Client: The target is Elongin-B from Aphidomorpha: MDAFMMIQRKKVTIFTDAKDNILVHELKKMISRILKVAPQNQQLFYKDEIMDENKTLSDCGLNATIAKAQSPALVGLALRMDDGEFEPLELIPYSSPPELPYVMKNQETNGQEPPM
The starting nanobody, numbered sequentially along its chain, is: EVQLVESGGGLVQAGGSLRLFCAASGFTVSSYTTAWLRQAPGKRREWVADITPRGRTYYADSVKDRFTISRDNAKNTVSLQMNSLKPEDTAIYFCARASRYNFPGATGRVLLIDYWGQGTQVTVSS

This is the structural model for those sequences.
């Protein structure tokens, strides 16, 4: 079954679907082709937990039953820095309400952690 | 600098129609995929529709046959015509610049988004 996900790193977002029985490593290979970053330099997160690349998406709790096209799972991506450590995970909520009121366009819009 | 500015949102009765516009600057809309996404209160942002550089269009199942995405190259805008609106279409609608990718192990629906607009509110009352 297809699980739908939104993979977010800083300002960049990848919308994709995949069979929920593939390994997380396969997802890293897809990201490698798009962002030109080797899989060993990627760290993926689902619900604030690191996704073990040797587990399936479903084993990480990311399955087709909950990750639908109209409600994709949010997957965080952190990249390895030059010092060998991974960058902190920063998800940018584009739809967060602004601190100052805008006349009509910036009402509260969501309760999830969207890309910024 | 790349910018996307949405407009055309508002309050409409169920069954009604609205047309959203996305004005792009800093790039040519015919050179990129432009996507519309939406986010309802308390929900994650979902993909709605996109139009490719060649003019091919794609739609989420929930809006297929009701929404139409189109592009005006002369005005450097992309629009979303929304017909037969339902209360569940209530959301902030975002325009985004994107690239599509093929991934051999997936359905071929991989969308990389690198710029977002600020969004425009659509509210559909019953």
């Amino acid at each position: 079954m297809d699980a739908f996900m939104m993979i977010q790193r800083k300002k960049v977002t990848i919308f994709t679907d995949a069979k929920d029985n593939i390994l997380v490593h396969e997802l890293k290979k897809m990201i490698s082709r798009i962002l030109k970053v080797a899989p060993q330099n990627q760290q993926l997160f689902y619900k604030d937990e690191i996704m073990d690349e040797n587990k399936t998406l479903s084993d990480c709790g990311l399955n087709a039953t909950i990750a639908k096209a109209q409600s994709p799972a949010l997957v965080g991506l952190a990249l390895r820095m030059d010092d060998g450590e991974f960058e902190p995970l920063e998800l940018i909520p584009y739809s967060s309400p602004p601190e100052l009121p805008y006349v009509m366009k910036n009402q509260e819009t969501n309760g999830q952690e969207p890309p910024m | 600098e790349v910018q996307l500015v949405e407009s055309g949102g508002g309050l409409v009765q169920a069954g009604g129609s609205l047309r959203l516009f996305c004005a792009a600057s800093g790039f040519t809309v015919s050179s990129y995929t432009t996507a519309w996404l939406r986010q309802a209160p308390g929900k994650r942002r979902e993909w709605v529709a996109d139009i490719t550089p060649r003019g091919r269009t794609y739609y989420a199942d929930s809006v297929k046959d009701r929404f139409t995405i189109s592009r005006d190259n002369a005005k450097n805008t992309v629009s979303l015509q929304m017909n037969s609106l339902k209360p569940e279409d209530t959301a902030i609608y975002f325009c985004a610049r994107a690239s599509r990718y093929n991934f051999p192990g997936a359905t071929g629906r991989v969308l990389l988004i690198d710029y977002w607009g600020q969004g425009t509110q659509v509210t559909v009352s019953s």
What does the site look like?

Consultant: The binder's CDR3 runs alongside a target strand, with L111 and I113 forming backbone hydrogen bonds to target F15 and T13. Binder Y101, F103 and L112 rest against a target helix bearing M30 and I34, while framework residues cover target F15 and Y94. Every structure and outcome here is computed, with nothing measured in an assay.

Client: What does L112T do to the binder?

Consultant: It is predicted to bind far more weakly. Leucine lies against target I14 and I34, whereas with threonine the binder cannot be placed reliably. A shorter, more polar side chain probably fills that hydrophobic space poorly.

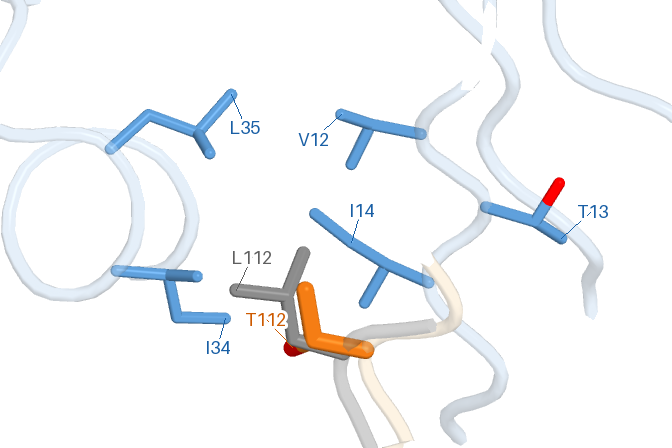
L112T near target I14 and I34, with the old side chain gray, the new one orange and target residues blue. Only one of the repeated predictions is pictured each time, with dashes for its possible hydrogen bonds; the description keeps to bonds found in a majority of the models.

Client: And L112D?

Consultant: That variant also falls far behind in the prediction, so leucine stays. No reliable pose emerges, but burying a charge between target I14 and I34 would plausibly be costly.

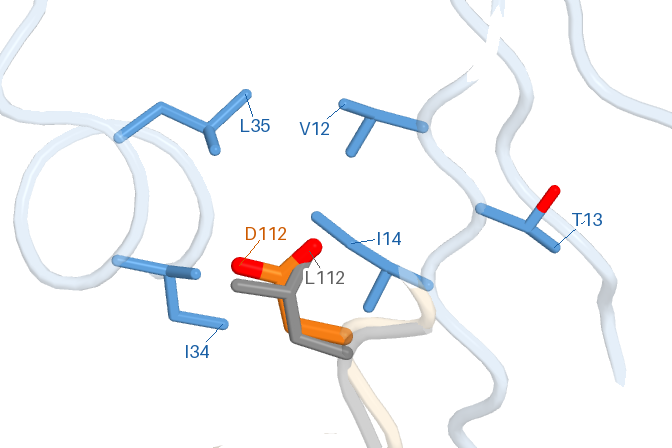
L112D laid onto the parent's pose, beside target I14 and I34.

Client: What about R109L?

Consultant: It outperforms in silico and becomes the parent sequence. Arginine only grazes target F4 and F15 through D17. With leucine the pose shifts, and backbone hydrogen bonds link this position to target T16 and D17. Leucine may help by letting the main chain settle against the strand.

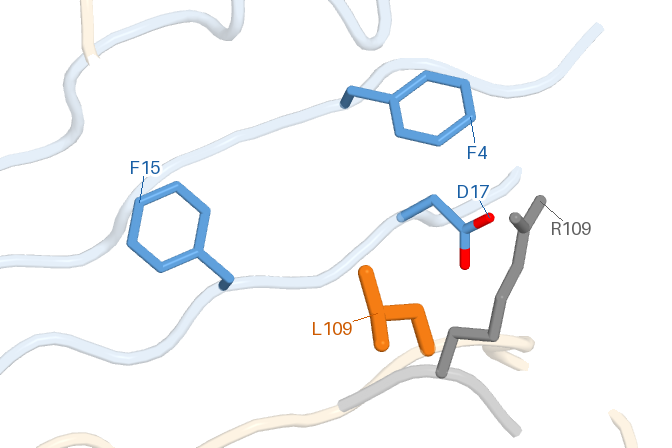
R109L with target F4, F15 and D17.

Client: How do R54D and R56S fare together?

Consultant: The pair is predicted to bind more tightly, and both are kept. Neither CDR2 position touches the target steadily, before or after, though binder G108 gains a backbone hydrogen bond with target D17. Reduced positive charge might matter, but direct contacts do not explain the result, and neither substitution can be credited alone.

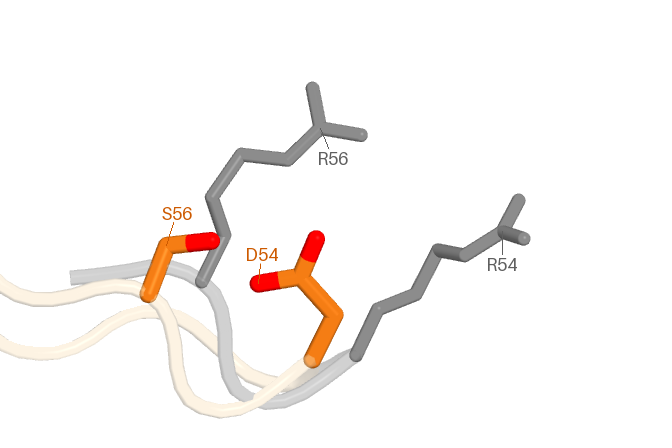
R54D and R56S, with no target residue close enough to draw.

Client: What happens with L111F?

Consultant: It is predicted to destabilize the complex greatly. Phenylalanine keeps leucine's backbone bond to target F15 and adds packing on that residue. However, binder V110 trades target I34 for T16, and binder W116 leaves target T13. The ring may disturb its neighbours more than its own contact is worth.

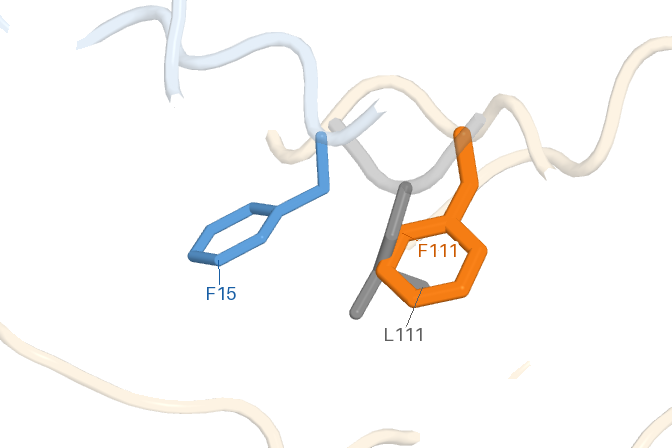
L111F beside target F15.

Client: And I113V?

Consultant: This comes out ahead in the prediction and joins the parent sequence. Valine, one carbon smaller, preserves the backbone bond to target T13 and the packing on F15. Binder R44, L109 and L112 gain contact with target M6, F15 and V12, respectively, while binder T107, G108 and V110 lose contacts with target M30, D17 and I34. The smaller side chain may let the loop seat better overall.

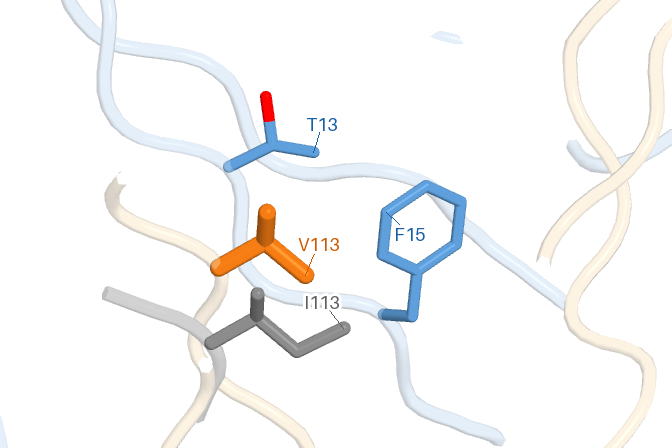
I113V with target T13 and F15.

Client: How does L112I compare?

Consultant: It underperforms badly in silico. Leucine reaches target V12, I14, I34 and L35, but isoleucine retains only I14 and I34. Binder Y101 also leaves target I34, and binder L109 loses its packing on target F15 and backbone pairing with D17. Since these side chains are isomers, shape seems to matter here as well as hydrophobicity.

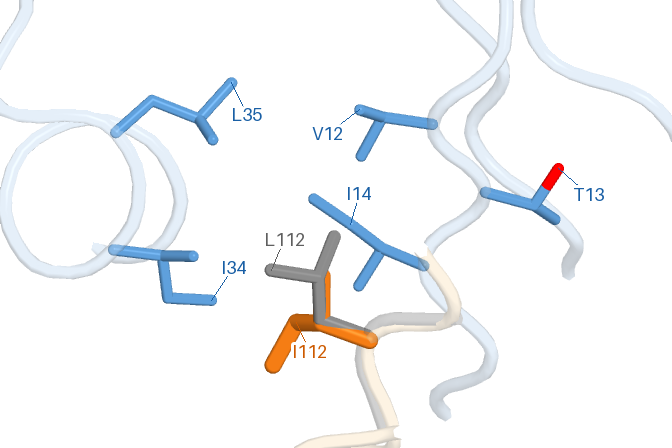
L112I among target V12, I14, I34 and L35.

Client: What does V113S do?

Consultant: Predicted binding is much weaker. Valine's backbone bond to target T13 and packing on F15 disappear, and serine merely brushes target K11. The binder shifts, bringing its W47 and L111 onto target F15 and breaking its R44 hydrogen bond to target P72. Serine is probably too small and polar to hold the original arrangement.

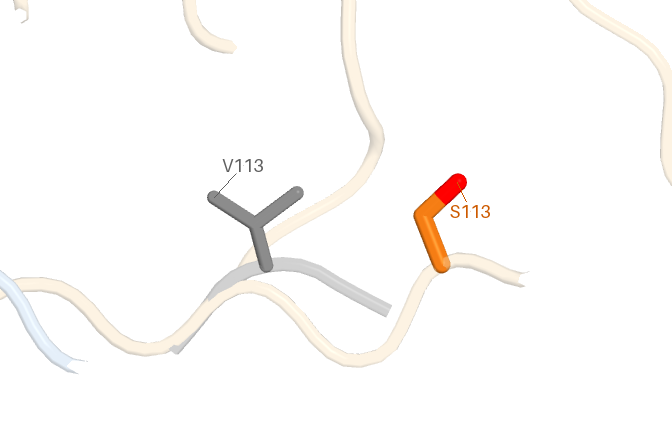
V113S, with the parent binder laid onto the new pose.

Client: Suppose T107R is combined with V113T?

Consultant: The variant comes out behind in the prediction. Binder T107 hardly contacts target D17, and arginine there puts a positive charge near target K19. Threonine at 113 keeps valine's contacts and adds a hydrogen bond to the backbone of target T13. Charge repulsion or a polar group beside target F15 could be responsible.

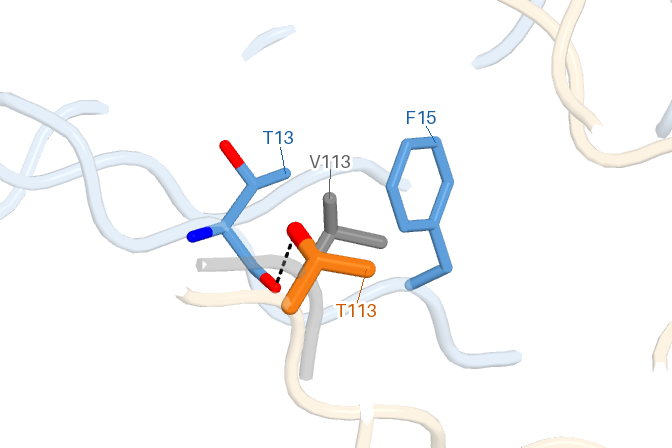
V113T with target T13 and F15.

Client: And V113Q?

Consultant: It is predicted to bind far more weakly, so valine remains. Glutamine abandons target T13 and F15 to pack on K11 and pair with its backbone. Binder L109 likewise switches its backbone partner from target D17 to F15, suggesting that the loop slides along the strand into a poorer alignment.

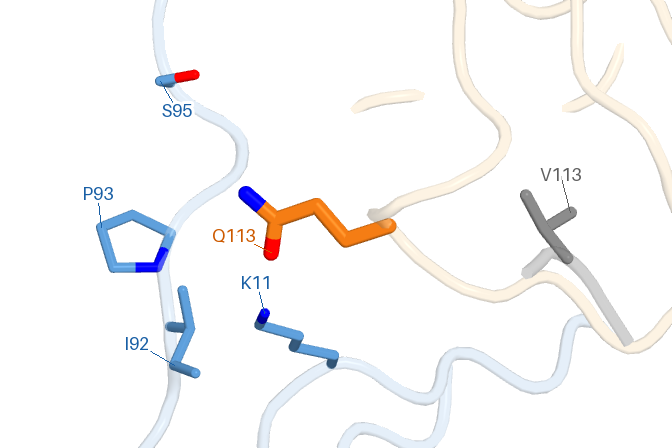
V113Q near target K11, I92, P93 and S95, with the parent binder laid onto the new pose.

Client: What about Y101R with L109Y?

Consultant: Together they are predicted to destabilize the complex severely. Position 101 gives up target I34 for R33, placing arginine near the like charges of target R33 and K36. In the shifted pose, tyrosine at 109 lies on target T16 and D17, losing F15 packing and the backbone pairing with D17. Either substitution could account for the decline.

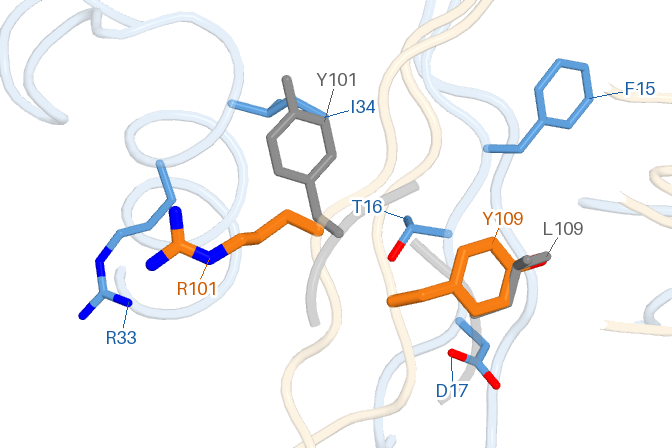
L109Y and Y101R with target F15, T16, D17, R33 and I34.

Client: How about G108A with L111W?

Consultant: That variant trails by a wide margin in the prediction. Alanine loses glycine's backbone hydrogen bond to target D17. Tryptophan keeps the backbone bond at 111 and adds packing on target F15, V103 and M104, but the binder moves: its L37 leaves target F15, and its R44 loses contacts with target M6 and P72. Bulk at 111 may again be disruptive, though alanine could contribute.

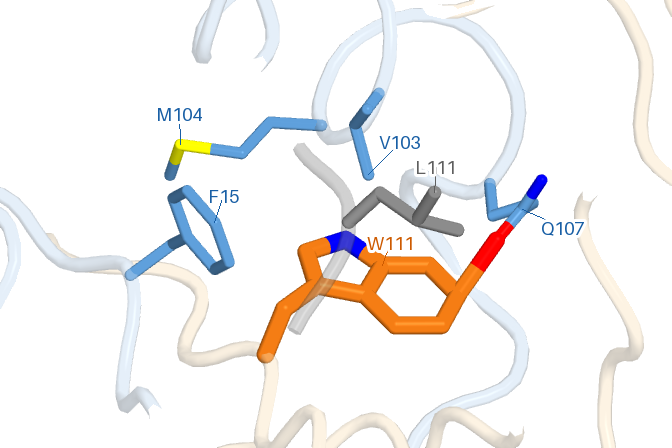
L111W near target F15, V103 and M104, with the parent binder laid onto the new pose.

Client: What does A106Y do?

Consultant: It is predicted to stabilize the complex and is carried into the parent sequence. Alanine has no lasting target contact, whereas tyrosine reaches from CDR3 to M30 on the target helix. Aromatic rings pack well against methionine, which probably explains the gain.

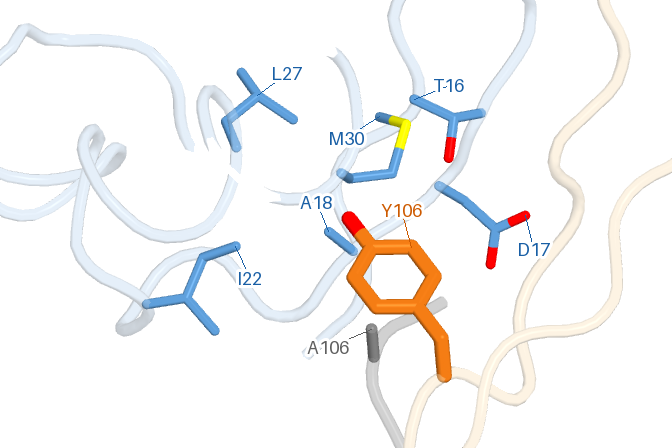
A106Y with target I22, L27 and M30.

Client: And G108N with L109K?

Consultant: The pair underperforms in silico. Where glycine only skims target D17, asparagine hydrogen bonds to target D2 and D17. Lysine keeps the backbone bonds at 109 and forms a salt bridge with D17, but leucine's packing on target F15 is lost and the pose shifts. The new polar contacts may not repay the cost of shedding water.

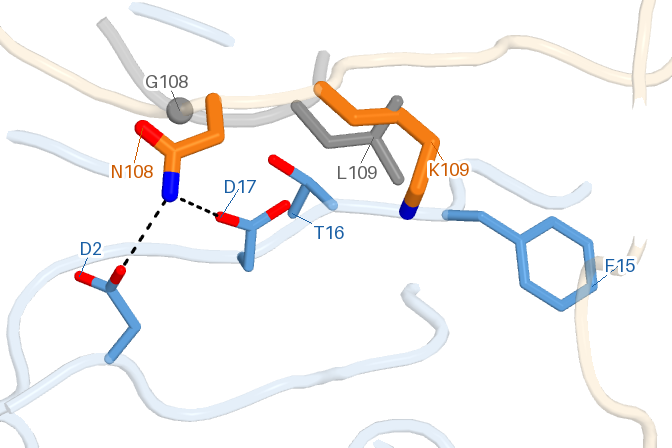
L109K and G108N with target D2, F15, T16 and D17.

Client: How does Y101I fare?

Consultant: Much weaker binding is predicted. Both side chains touch target I34, but binder E46 loses target A69 and binder L109 loses target F15. The local contacts do not explain so large a drop; perhaps the tyrosine ring supports the shape of CDR3.

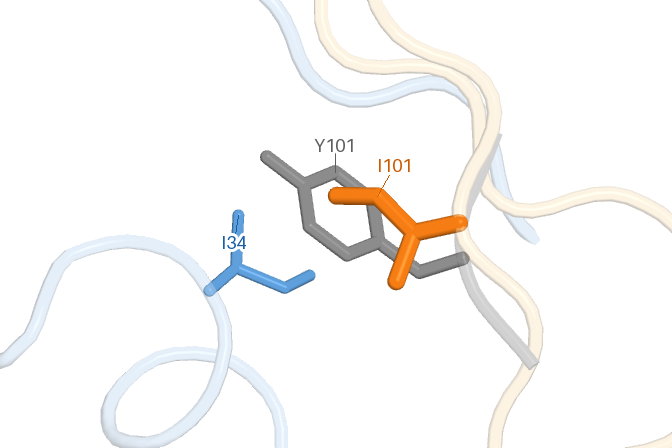
Y101I beside target I34.

Client: What happens with G108K and L109I?

Consultant: They come out behind in the prediction. Unlike glycine, lysine forms a salt bridge with target D2 and packs against D17. Isoleucine keeps the backbone bonds at 109 but rests on target T16 instead of F15. The pose shifts and binder Y106 leaves target M30, so lost packing may outweigh the added charge pair.

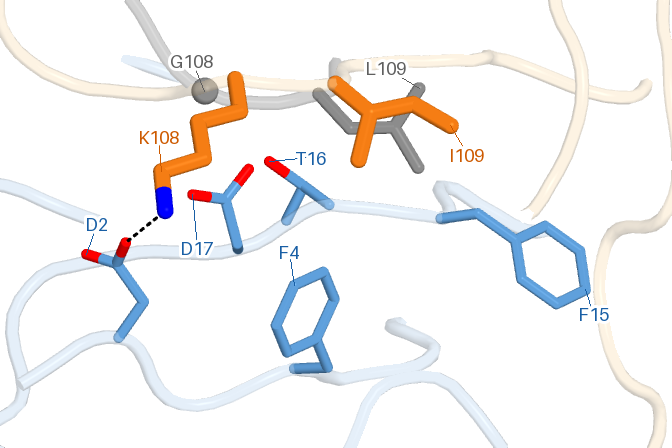
L109I and G108K with target D2, F15, T16 and D17.

Client: And L109I with L111F?

Consultant: This variant underperforms heavily in silico. Position 109 loses its hydrogen bonds to target T16 and D17 and scarcely reaches F15. Phenylalanine keeps the backbone bond at 111 and adds packing on F15, but the binder shifts, losing framework packing on target A69, Q70 and P72. L111F alone already fares poorly, so isoleucine's share is unclear.

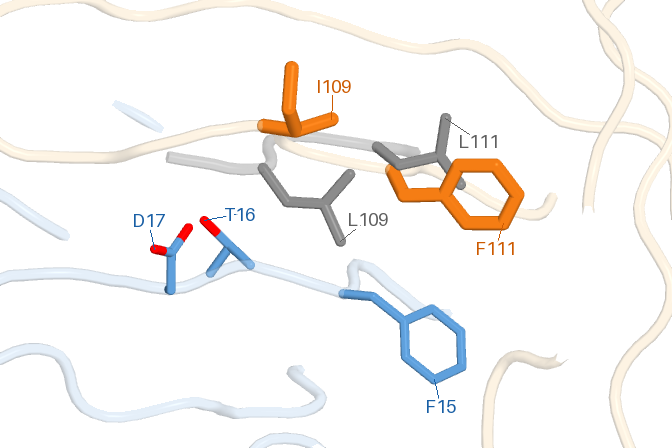
L109I and L111F with target F15, T16 and D17.

Client: Which sequence is best overall?

Consultant: The one carrying R54D, R56S, A106Y, R109L and I113V, which is predicted to bind far more tightly than the start: EVQLVESGGGLVQAGGSLRLFCAASGFTVSSYTTAWLRQAPGKRREWVADITPDGSTYYADSVKDRFTISRDNAKNTVSLQMNSLKPEDTAIYFCARASRYNFPGYTGLVLLVDYWGQGTQVTVSS

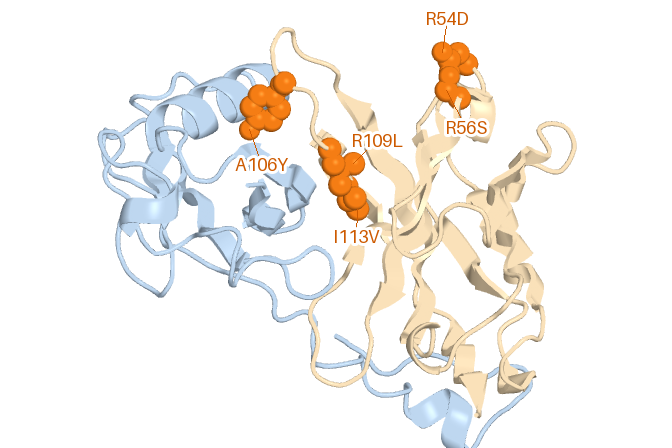
The final complex, with the target pale blue, the binder pale orange and side chains that differ from the start as orange spheres.

Client: What does this target want from a binder?

Consultant: The predictions favor a CDR3 whose positions 109, 111 and 113 pair with the backbone of target D17, F15 and T13. They prefer leucine at 109 and 111, compact hydrophobic valine at 113, and leucine specifically at 112, against target V12, I14 and I34. Aromatic side chains at binder 101 and 106 suit the helix at target I34 and M30. Binder F103 also covers that helix, and framework L37, R44, R45, E46 and W116 extend the interface, though no variant tests these.

The predictions disfavor polar or beta-branched residues at binder 112, aromatic bulk at 111, and serine or glutamine at 113. Positive charge near target K19, R33 or K36 also looks unfavorable, though that evidence comes only from paired substitutions. An added contact appears most useful when it leaves the strand pairing and the surrounding packing in place.